# A nanobody against an NlpC/P60 domain-containing protein

Target, an NlpC/P60 domain-containing protein from unclassified Hyphomicrobiales: MWGGRSAFGLDCSGLVQTALAACGIAAPRDSDQQESALGTALPLDARLRRGDLLFWAGHVGIVEDEATLLHANAFAMEVAREPLPRALARIAEKTPLRSIKRLGI

Starting nanobody, numbered sequentially along the chain: QVKLEESGGGLVQAGRSLRLSCAASEHTFGILLLGWFRQAPGKERESVAVIVINVDIASYADSVKGRFTISRDNAKKTLYLQMNSLKPEDTAVYYCAANFASSRGWTSWGQGTQVTVSS

A model of the two together, with the target as the first chain:
């Protein structure tokens, strides 16, 4: 599958890169690079806040608020706002949550 | 490792209410999600309600929205499912389950409690 901002729309890490660029923050293109480069790691049981990045193997999303995950849906090639519990439960069936990153101010 | 035990099931008339409990007998560190699932005879197990522990935000299956409420009491290590306006189609074995953040899928399950809704 082709990722990025091509004719197929934004993938998950492209969404993060674009959102951060709108806030004046440079971010790497790849989700693995974003995971290693961005923010400060939090414990996996940390209380989530708006702007936290959630990383899985090959996937990343943004906590839009405590109830909503913002991430790219590669199947529909669209940005998706999904209820956080639904998204976490669906993704957990495939892969564990790998890390939580909190950006500086 | 968490052990989960459901209670509160039984036979109830349609339109009535029932509250299920799920007791955790061990520590709950590392749990990301708690949930209630159900399995009706001849059907696959389905998610009913899920709560994210870190923020206490819940989501529900469309079939139970507005009727069922998931909640928890951290001091008692207990998860609840309040089931109002019960319908015969809510008849199922109800299970509680836990997902640990570092694990794939729902790795801890209770043995289930039967809920039967008569018309």
């Amino acid at each position: 599958m082709w990722g990025g901002r091509s004719a197929f729309g934004l993938d998950c890490s492209g969404l993060v890169q674009t959102a951060l660029a709108a806030c004046g923050i440079a971010a790497p293109r790849d989700s693995d690079q974003q995971e290693s480069a961005l923010g400060t790691a939090l414990p996996l049981d940390a209380r989530l806040r708006r702007g936290d990045l959630l990383f899985w193997a090959g996937h990343v999303g943004i906590v839009e608020d405590e109830a909503t995950l913002l991430h790219a849906n590669a199947f529909a090639m669209e940005v998706a706002r999904e209820p956080l519990p639904r998204a976490l439960a669906r993704i957990a069936e495939k892969t564990p949550l790998r890390s939580i990153k909190r950006l500086g101010i | 490792q968490v052990k989960l035990e459901e209670s509160g099931g039984g036979l109830v008339q349609a339109g009535r209410s029932l509250r299920l409990s799920c007791a955790a007998s061990e520590h709950t560190f590392g749990i990301l999600l708690l949930g209630w699932f159900r399995q009706a005879p001849g059907k696959e197990r389905e998610s009913v309600a899920v709560i994210v522990i870190n923020v206490d935000i819940a989501s529900y299956a469309d079939s139970v929205k507005g009727r069922f409420t998931i909640s928890r009491d951290n001091a008692k290590k207990t998860l609840y499912l309040q089931m109002n306006s019960l319908k015969p189609e809510d008849t199922a074995v109800y299970y509680c389950a836990a997902n640990f953040a570092s694990s794939r899928g729902w790795t801890s399950w209770g043995q289930g409690t039967q809920v039967t809704v008569s018309s």

Every structure here, and every gain, loss or neutral effect, is a computational estimate rather than a measurement.

## CDR2 and its contacts with the target

The first design carries p.Asn54Val in CDR2, which is predicted to be strongly deleterious. In the parent, the best design so far, Asn54 rests against the target loop Asp45–Arg47. Its side chain hydrogen-bonds to the backbone of target Ala46, and its own backbone bonds to target Arg47. With valine, no reliable binding pose emerges, perhaps because a branched, nonpolar side chain cannot make the Ala46 bond. The parent is kept.

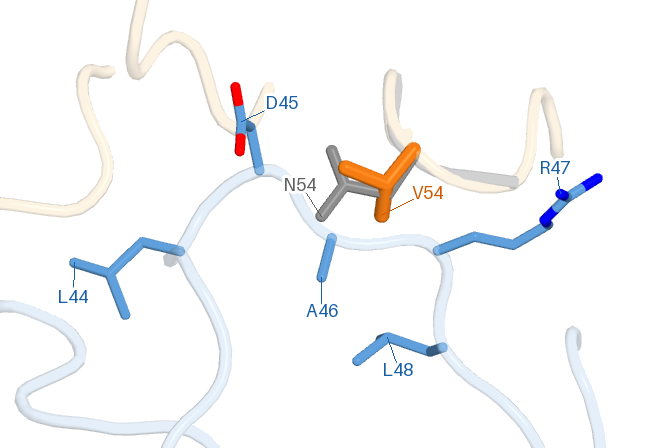
Change p.Asn54Val beside target Leu44–Leu48, with the old side chain in gray, the new one in orange and target residues in blue. Only one of the repeated predictions is pictured each time, with dashes for its possible hydrogen bonds; a bond that most other predictions lack is treated as absent in the text.

The change p.Val50Ile, also in CDR2, is predicted to be neutral. Val50 only grazes Pro85 and Ala89 in a target helix. The longer isoleucine packs against Pro85, but this brings no evident benefit, and valine stays.

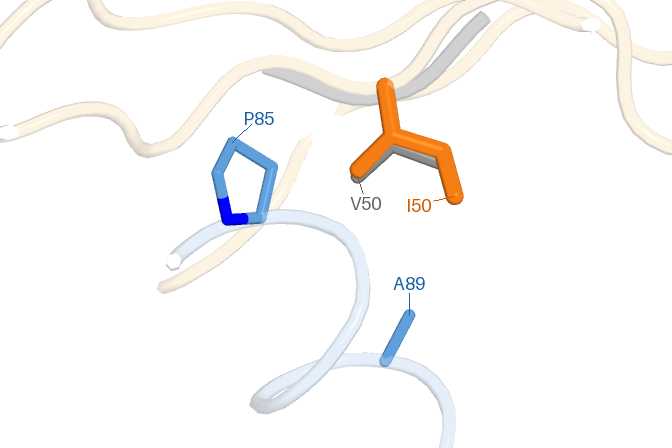
Change p.Val50Ile with target Pro85 and Ala89.

For p.Asn54Ser, the predicted effect is positive. Serine gives up asparagine's packing against the target loop but preserves the hydrogen bonds to target Ala46 and Arg47. Together with the valine result, this suggests that a compact polar group matters more here than contact area. This design becomes the parent.

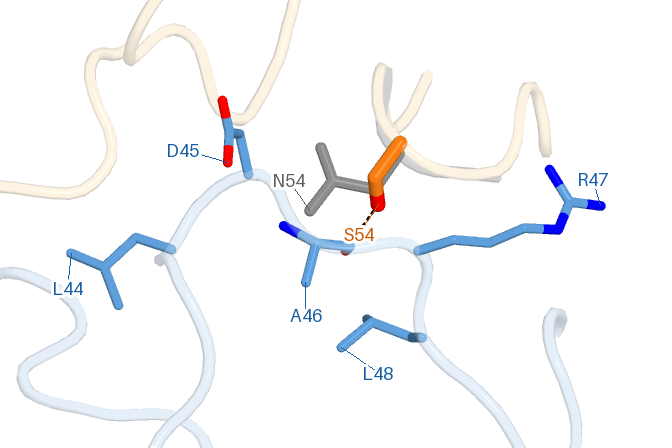
Change p.Asn54Ser with target Leu44–Leu48.

## CDR3 and position 57 of CDR2

In CDR3, p.Ser103Ile is computed to be neutral and is not retained. Ser103 brushes target Ala92 and Pro96, and isoleucine only brushes Pro96. A hydrophobic side chain probably has little to offer where so little of it meets the target.

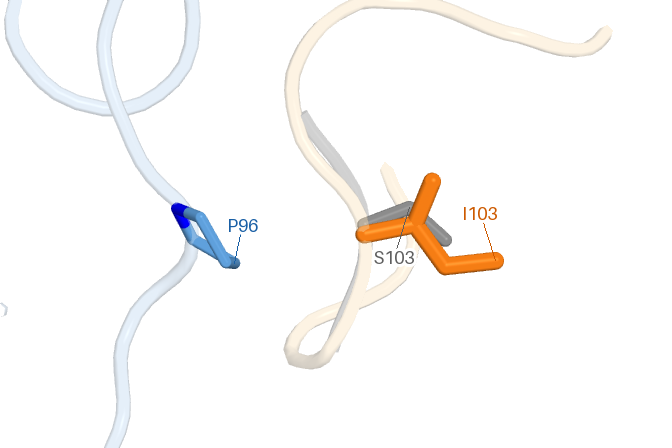
Change p.Ser103Ile with target Pro96.

A design combining p.Leu33Asn, p.Ser59Thr, p.Ala101Pro and p.Arg104Tyr is computed to be highly unfavorable. It has no dependable pose and is dropped. In the parent, Leu33 of CDR1 packs against target Leu88 and Ala89, Ser59 against target Pro85, and Arg104 bonds to the backbone of target Glu93 and Lys94. Ala101 forms a main-chain hydrogen bond with target Leu97, which proline, lacking an amide hydrogen, might disrupt. No single change can be blamed.

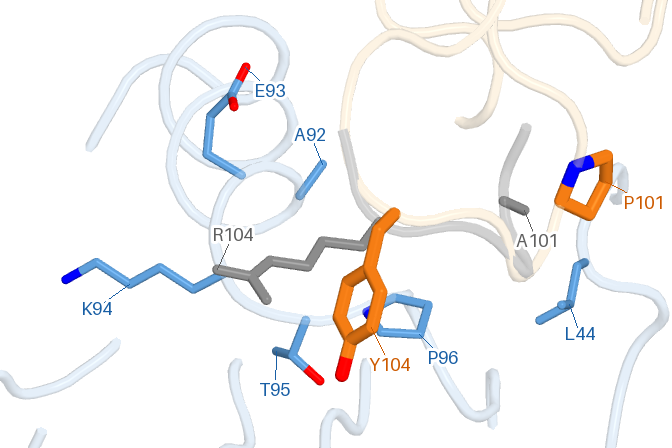
Changes p.Arg104Tyr and p.Ala101Pro, overlaid on the parent's pose, with target Leu44 and Ala92–Pro96.

The single change p.Gly105Ser is predicted to be strongly deleterious. Gly105 in CDR3 makes a main-chain hydrogen bond with Ala92 of the target helix, whereas the serine design cannot be placed with confidence. Glycine may permit a close approach or a backbone conformation that a side chain prevents, and it stays.

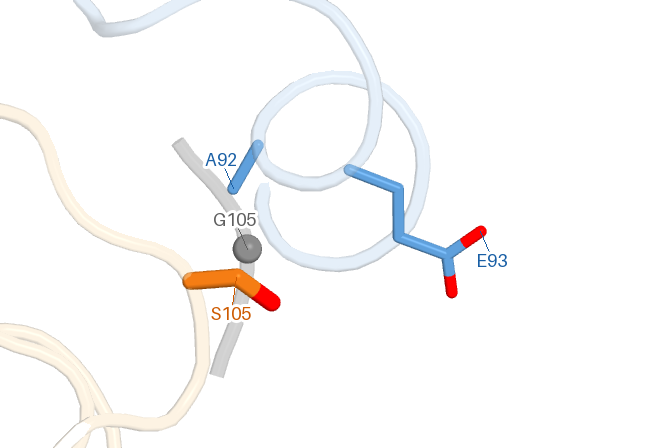
Change p.Gly105Ser with target Ala92 and Glu93.

Back in CDR2, p.Ile57Thr is predicted to be beneficial. Ile57 packs against target Glu66, Ala67 and Pro85. Threonine, also branched, keeps that packing and adds a hydrogen bond from its hydroxyl to the backbone of Glu66, the likely source of the gain. The new parent carries Ser54 and Thr57.

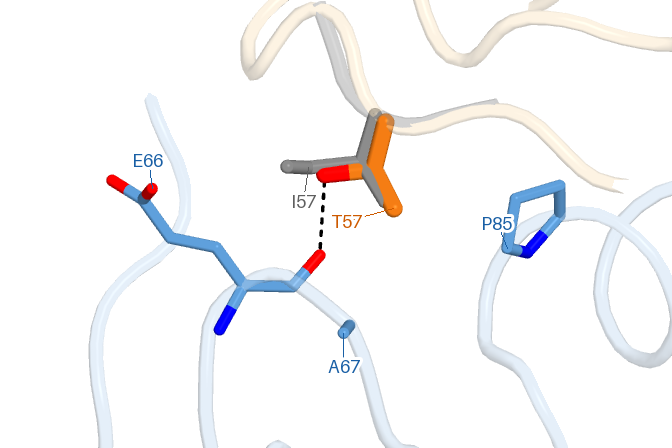
Change p.Ile57Thr with target Glu66, Ala67 and Pro85.

With p.Gly105Leu, the predicted effect is sharply negative. The parent's main-chain bond to target Ala92 gives way to a complex too uncertain to interpret, so the change is discarded. Since a small polar residue and a larger nonpolar one both fare badly, the difficulty seems to lie in having a side chain at all.

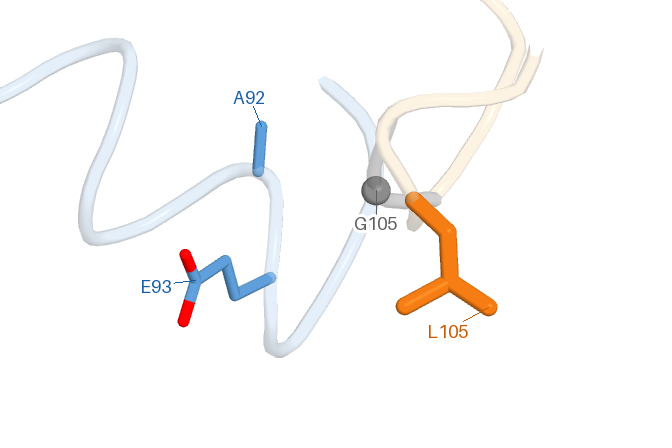
Change p.Gly105Leu with target Ala92 and Glu93.

## Contacts across the three CDRs

Together, p.Gly30Asp, p.Leu33Gly, p.Ser102Pro and p.Ser103Thr are predicted to be severely deleterious, and the parent stands. No credible pose is found. Gly30, Ser102 and Ser103 have only glancing contacts in the parent, whereas Leu33 packs against target Leu88 and Ala89. Removing that side chain is one plausible cause. Aspartate near target Asp45, or a proline stiffening CDR3, could also contribute.

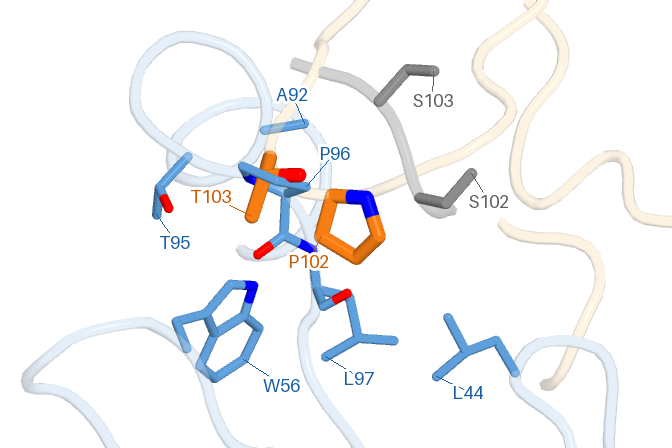
Changes p.Ser102Pro and p.Ser103Thr, overlaid on the parent's pose, with target Leu44, Trp56, Ala92 and Thr95–Leu97.

The set p.Val50Ser, p.Ser54Thr, p.Ser59Asp and p.Ser102Tyr is computed to be very unfavorable. Ser50 loses valine's packing against target Pro85 and Ala89. Thr54 lies against target Asp45 and Ala46 but lacks the backbone bond to target Arg47. Tyr102 hardly reaches the target, and the binder's Trp106 loses its hydrogen bond to target Glu93. Asp59 gains a salt bridge with target Arg86, but the losses apparently outweigh it, and the set is rejected.

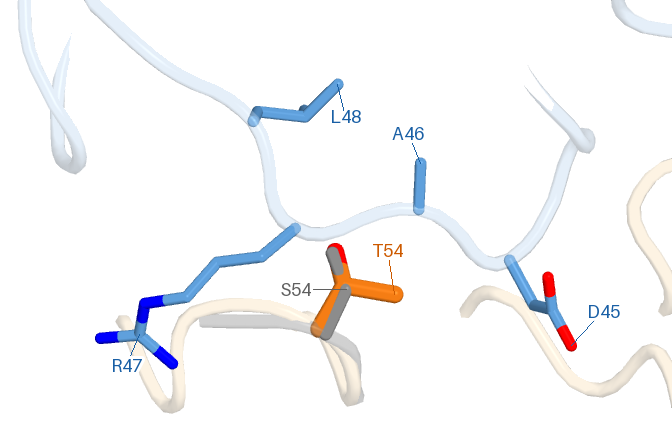
Change p.Ser54Thr with target Asp45–Leu48.

The predicted effect of p.Leu32Arg, p.Ser54Arg, p.Arg104Asn and p.Gly105Tyr is strongly negative. The pose becomes uncertain, and none is kept. Arginine puts a charge where Leu32 meets the nonpolar target Leu88, and bulk where Ser54 bonds to target Arg47. Asparagine shortens the side chain that reaches target Glu93 and Lys94. Replacing Gly105 might be damaging enough alone, judging by the single changes there.

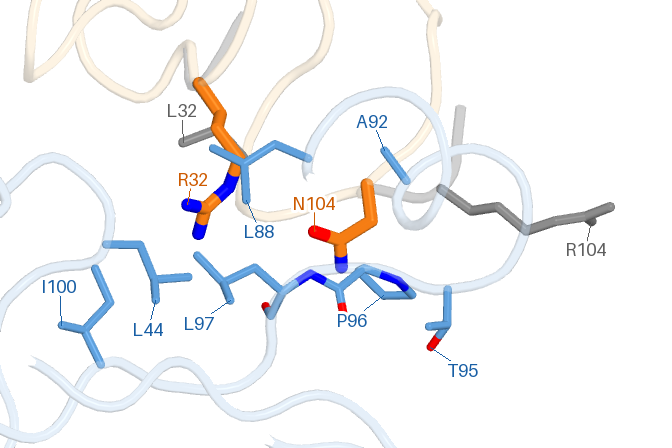
Changes p.Arg104Asn and p.Leu32Arg, overlaid on the parent's pose, with target Leu44, Leu88, Ala92, Thr95–Leu97 and Ile100.

Combining p.Ser54His, p.Val55Ile, p.Asn99Arg and p.Gly105Trp is predicted to be highly deleterious. In the parent, which is retained, Val55 packs against target Leu48 and Glu66, and Asn99 skims target Ala92. All four side chains grow, including those at the hydrogen-bonding positions 54 and 105. Crowding is a reasonable guess, but there is no trustworthy pose in which to check it.

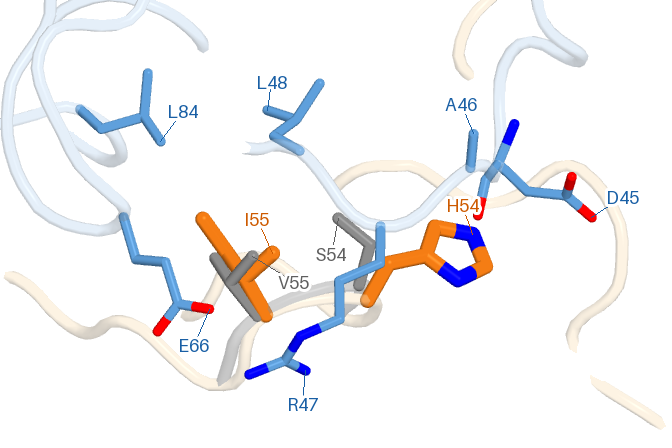
Changes p.Val55Ile and p.Ser54His, overlaid on the parent's pose, with target Asp45–Leu48, Glu66 and Leu84.

The design with p.Leu33Asp, p.Thr57Val, p.Arg104Lys and p.Gly105Ala is computed to be strongly unfavorable. It yields no reliable pose and is set aside. Three of the changes look conservative, yet valine lacks the hydroxyl that bonds to target Glu66, lysine has fewer hydrogen-bond donors than arginine, and alanine adds a methyl group near target Ala92. Aspartate, meanwhile, brings charge to the nonpolar contact with target Leu88 and Ala89. Their effects cannot be separated.

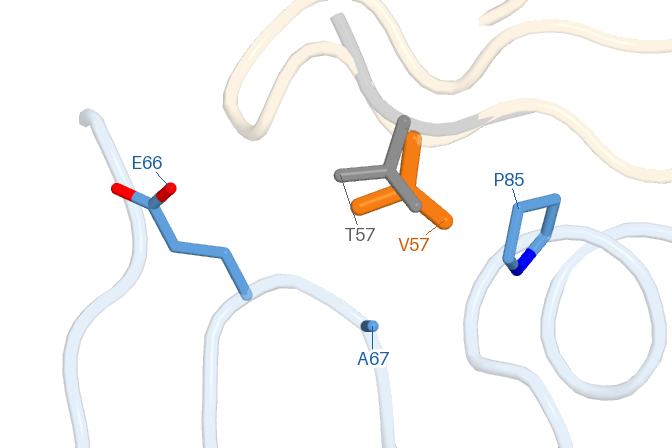
Change p.Thr57Val, overlaid on the parent's pose, with target Glu66, Ala67 and Pro85.

## CDR1 and the edges of the interface

In CDR1, p.Gly30Arg is predicted to be neutral. Gly30 scarcely contacts target Asp45, while arginine packs against it and forms a salt bridge. However, the binder's Leu32 shifts from target Leu88 to Leu44 and Asp45, and Ala101 loses its main-chain bond with target Leu97. Gains and losses may cancel, and glycine stays.

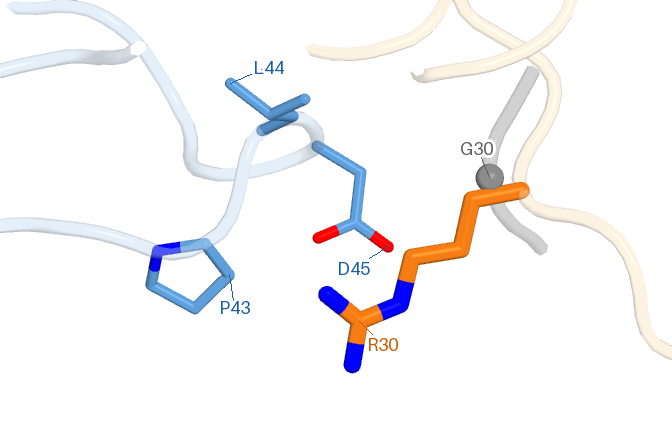
Change p.Gly30Arg with target Pro43, Leu44 and Asp45.

As a group, p.Phe29Ser, p.Ile53Lys, p.Ser59Asp and p.Ser103Tyr are computed to be favorable. Asp59 keeps serine's packing against target Pro85 and adds a salt bridge with target Arg86. Ser29 and Tyr103 touch the target only lightly, and position 53 has no persistent contact before or after. Elsewhere, the Gly30 backbone bonds to target Asp45, Ser54 and Val55 pack against target Arg47, and Val50 eases off target Pro85. The salt bridge is an appealing explanation, but it is never tested alone and also appears in an unfavorable design. All four changes pass into the new parent.

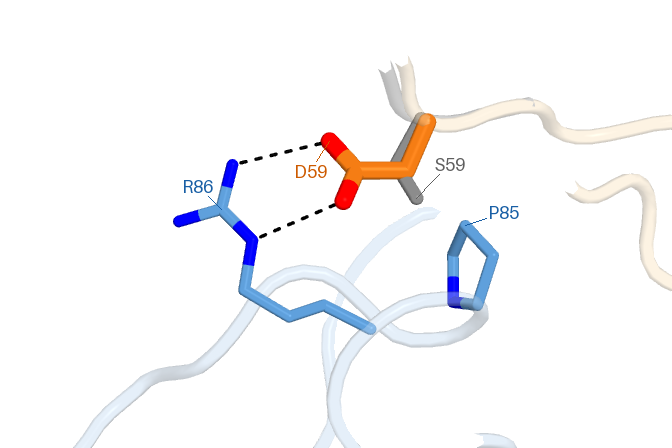
Change p.Ser59Asp with target Pro85 and Arg86.

For p.Leu32Tyr, p.Leu33Asn, p.Ser54Asn and p.Asn99Glu, the predicted effect is markedly negative, so the parent remains. Tyr32 leaves target Leu88 for Leu44 and Asp45, and Asn33 merely grazes target Ala89. Asn54 bonds to the backbone of target Leu44, Ala46 and Leu48, while Glu99 stays peripheral. Lys53 gains a salt bridge with target Asp45 as Gly30 loses its bond there. The new polar contacts seem not to compensate for CDR1's lost packing against the helix.

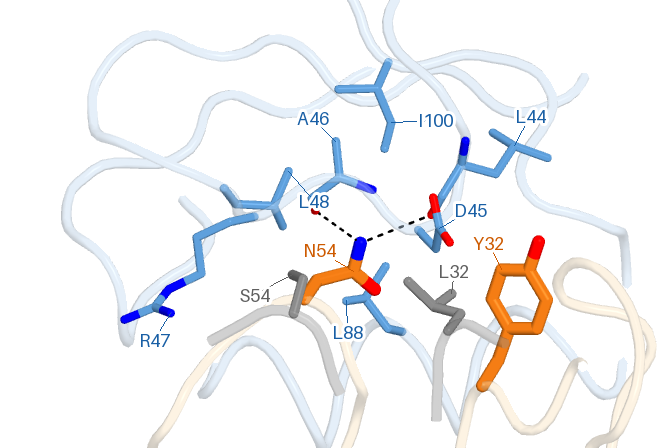
Changes p.Ser54Asn and p.Leu32Tyr with target Leu44–Leu48, Leu88 and Ile100.

The change p.Gly30Asn is computed to be neutral and is not adopted. The backbone bond to target Asp45 fades to a slight contact, and Ser54 no longer packs against target Arg47. Leu32 gains packing against target Leu97 while Ala101 loses it. As with arginine, position 30 appears to tolerate a substitution without benefiting.

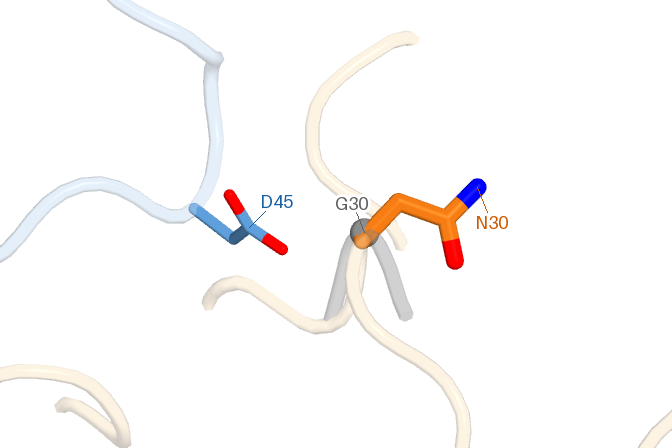
Change p.Gly30Asn with target Asp45.

The combination p.Gly30Tyr, p.Leu33Val, p.Ala101Phe and p.Arg104His is predicted to be strongly deleterious and is not kept. His104 preserves arginine's contacts with target Glu93 and Lys94. Phe101 reaches target Ile100 but loses the main-chain bond with target Leu97. Tyr30 lacks the bond to target Asp45, Val33 no longer packs against target Ala89, and Ser54 loses its bond to target Ala46. The extra aromatic packing probably cannot offset these losses.

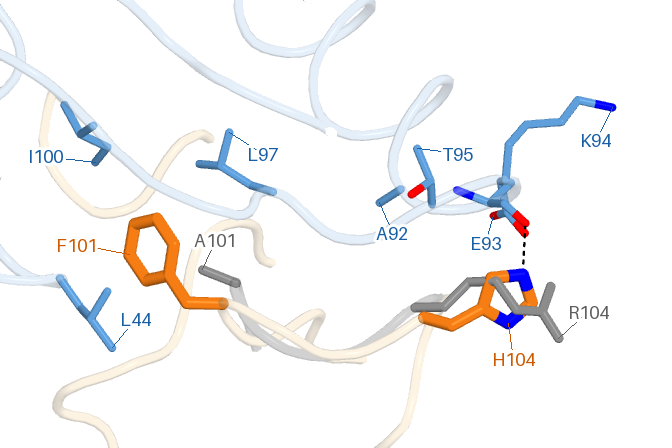
Changes p.Arg104His and p.Ala101Phe with target Leu44, Ala92–Thr95, Leu97 and Ile100.

## What the target asks of a binder

The best design carries p.Phe29Ser, p.Ile53Lys, p.Asn54Ser, p.Ile57Thr, p.Ser59Asp and p.Ser103Tyr. It is predicted to be far better than the starting nanobody, with a confidently modelled interface.

Its sequence is: QVKLEESGGGLVQAGRSLRLSCAASEHTSGILLLGWFRQAPGKERESVAVIVKSVDTADYADSVKGRFTISRDNAKKTLYLQMNSLKPEDTAVYYCAANFASYRGWTSWGQGTQVTVSS

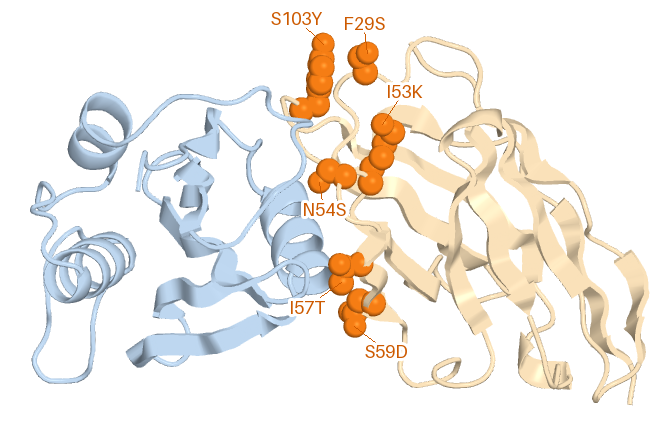
The whole final complex, with the target in pale blue, the binder in pale orange and side chains that differ from the start as orange spheres.

The predictions favor nonpolar packing against the target helix, surrounded by hydrogen bonds to the target's backbone. The binder's Leu32, Leu33, Val50 and Val52 cover target Leu84, Pro85, Leu88 and Ala89. Every design that replaces Leu33 fares badly, although it is never changed alone.

In CDR2, single changes support small hydroxyl-bearing residues: Ser54 against target Ala46 and Arg47, and Thr57 against target Glu66, with Val55 packing between them. Asp59 complements target Arg86, though its own contribution is unproven, and framework Lys65 brings a like charge close to that same arginine.

In CDR3, the clearest preference is for Gly105, whose main chain bonds to target Ala92. Ala101 bonds to target Leu97, while Arg104 and Trp106 bond to target Glu93. Binder positions 30 and 103 appear more tolerant.

The predictions argue against any side chain at position 105 and against valine at 54. Less certainly, they disfavor bulk at 54, smaller or polar residues at 33, and new contacts gained at the expense of helix packing or backbone hydrogen bonds.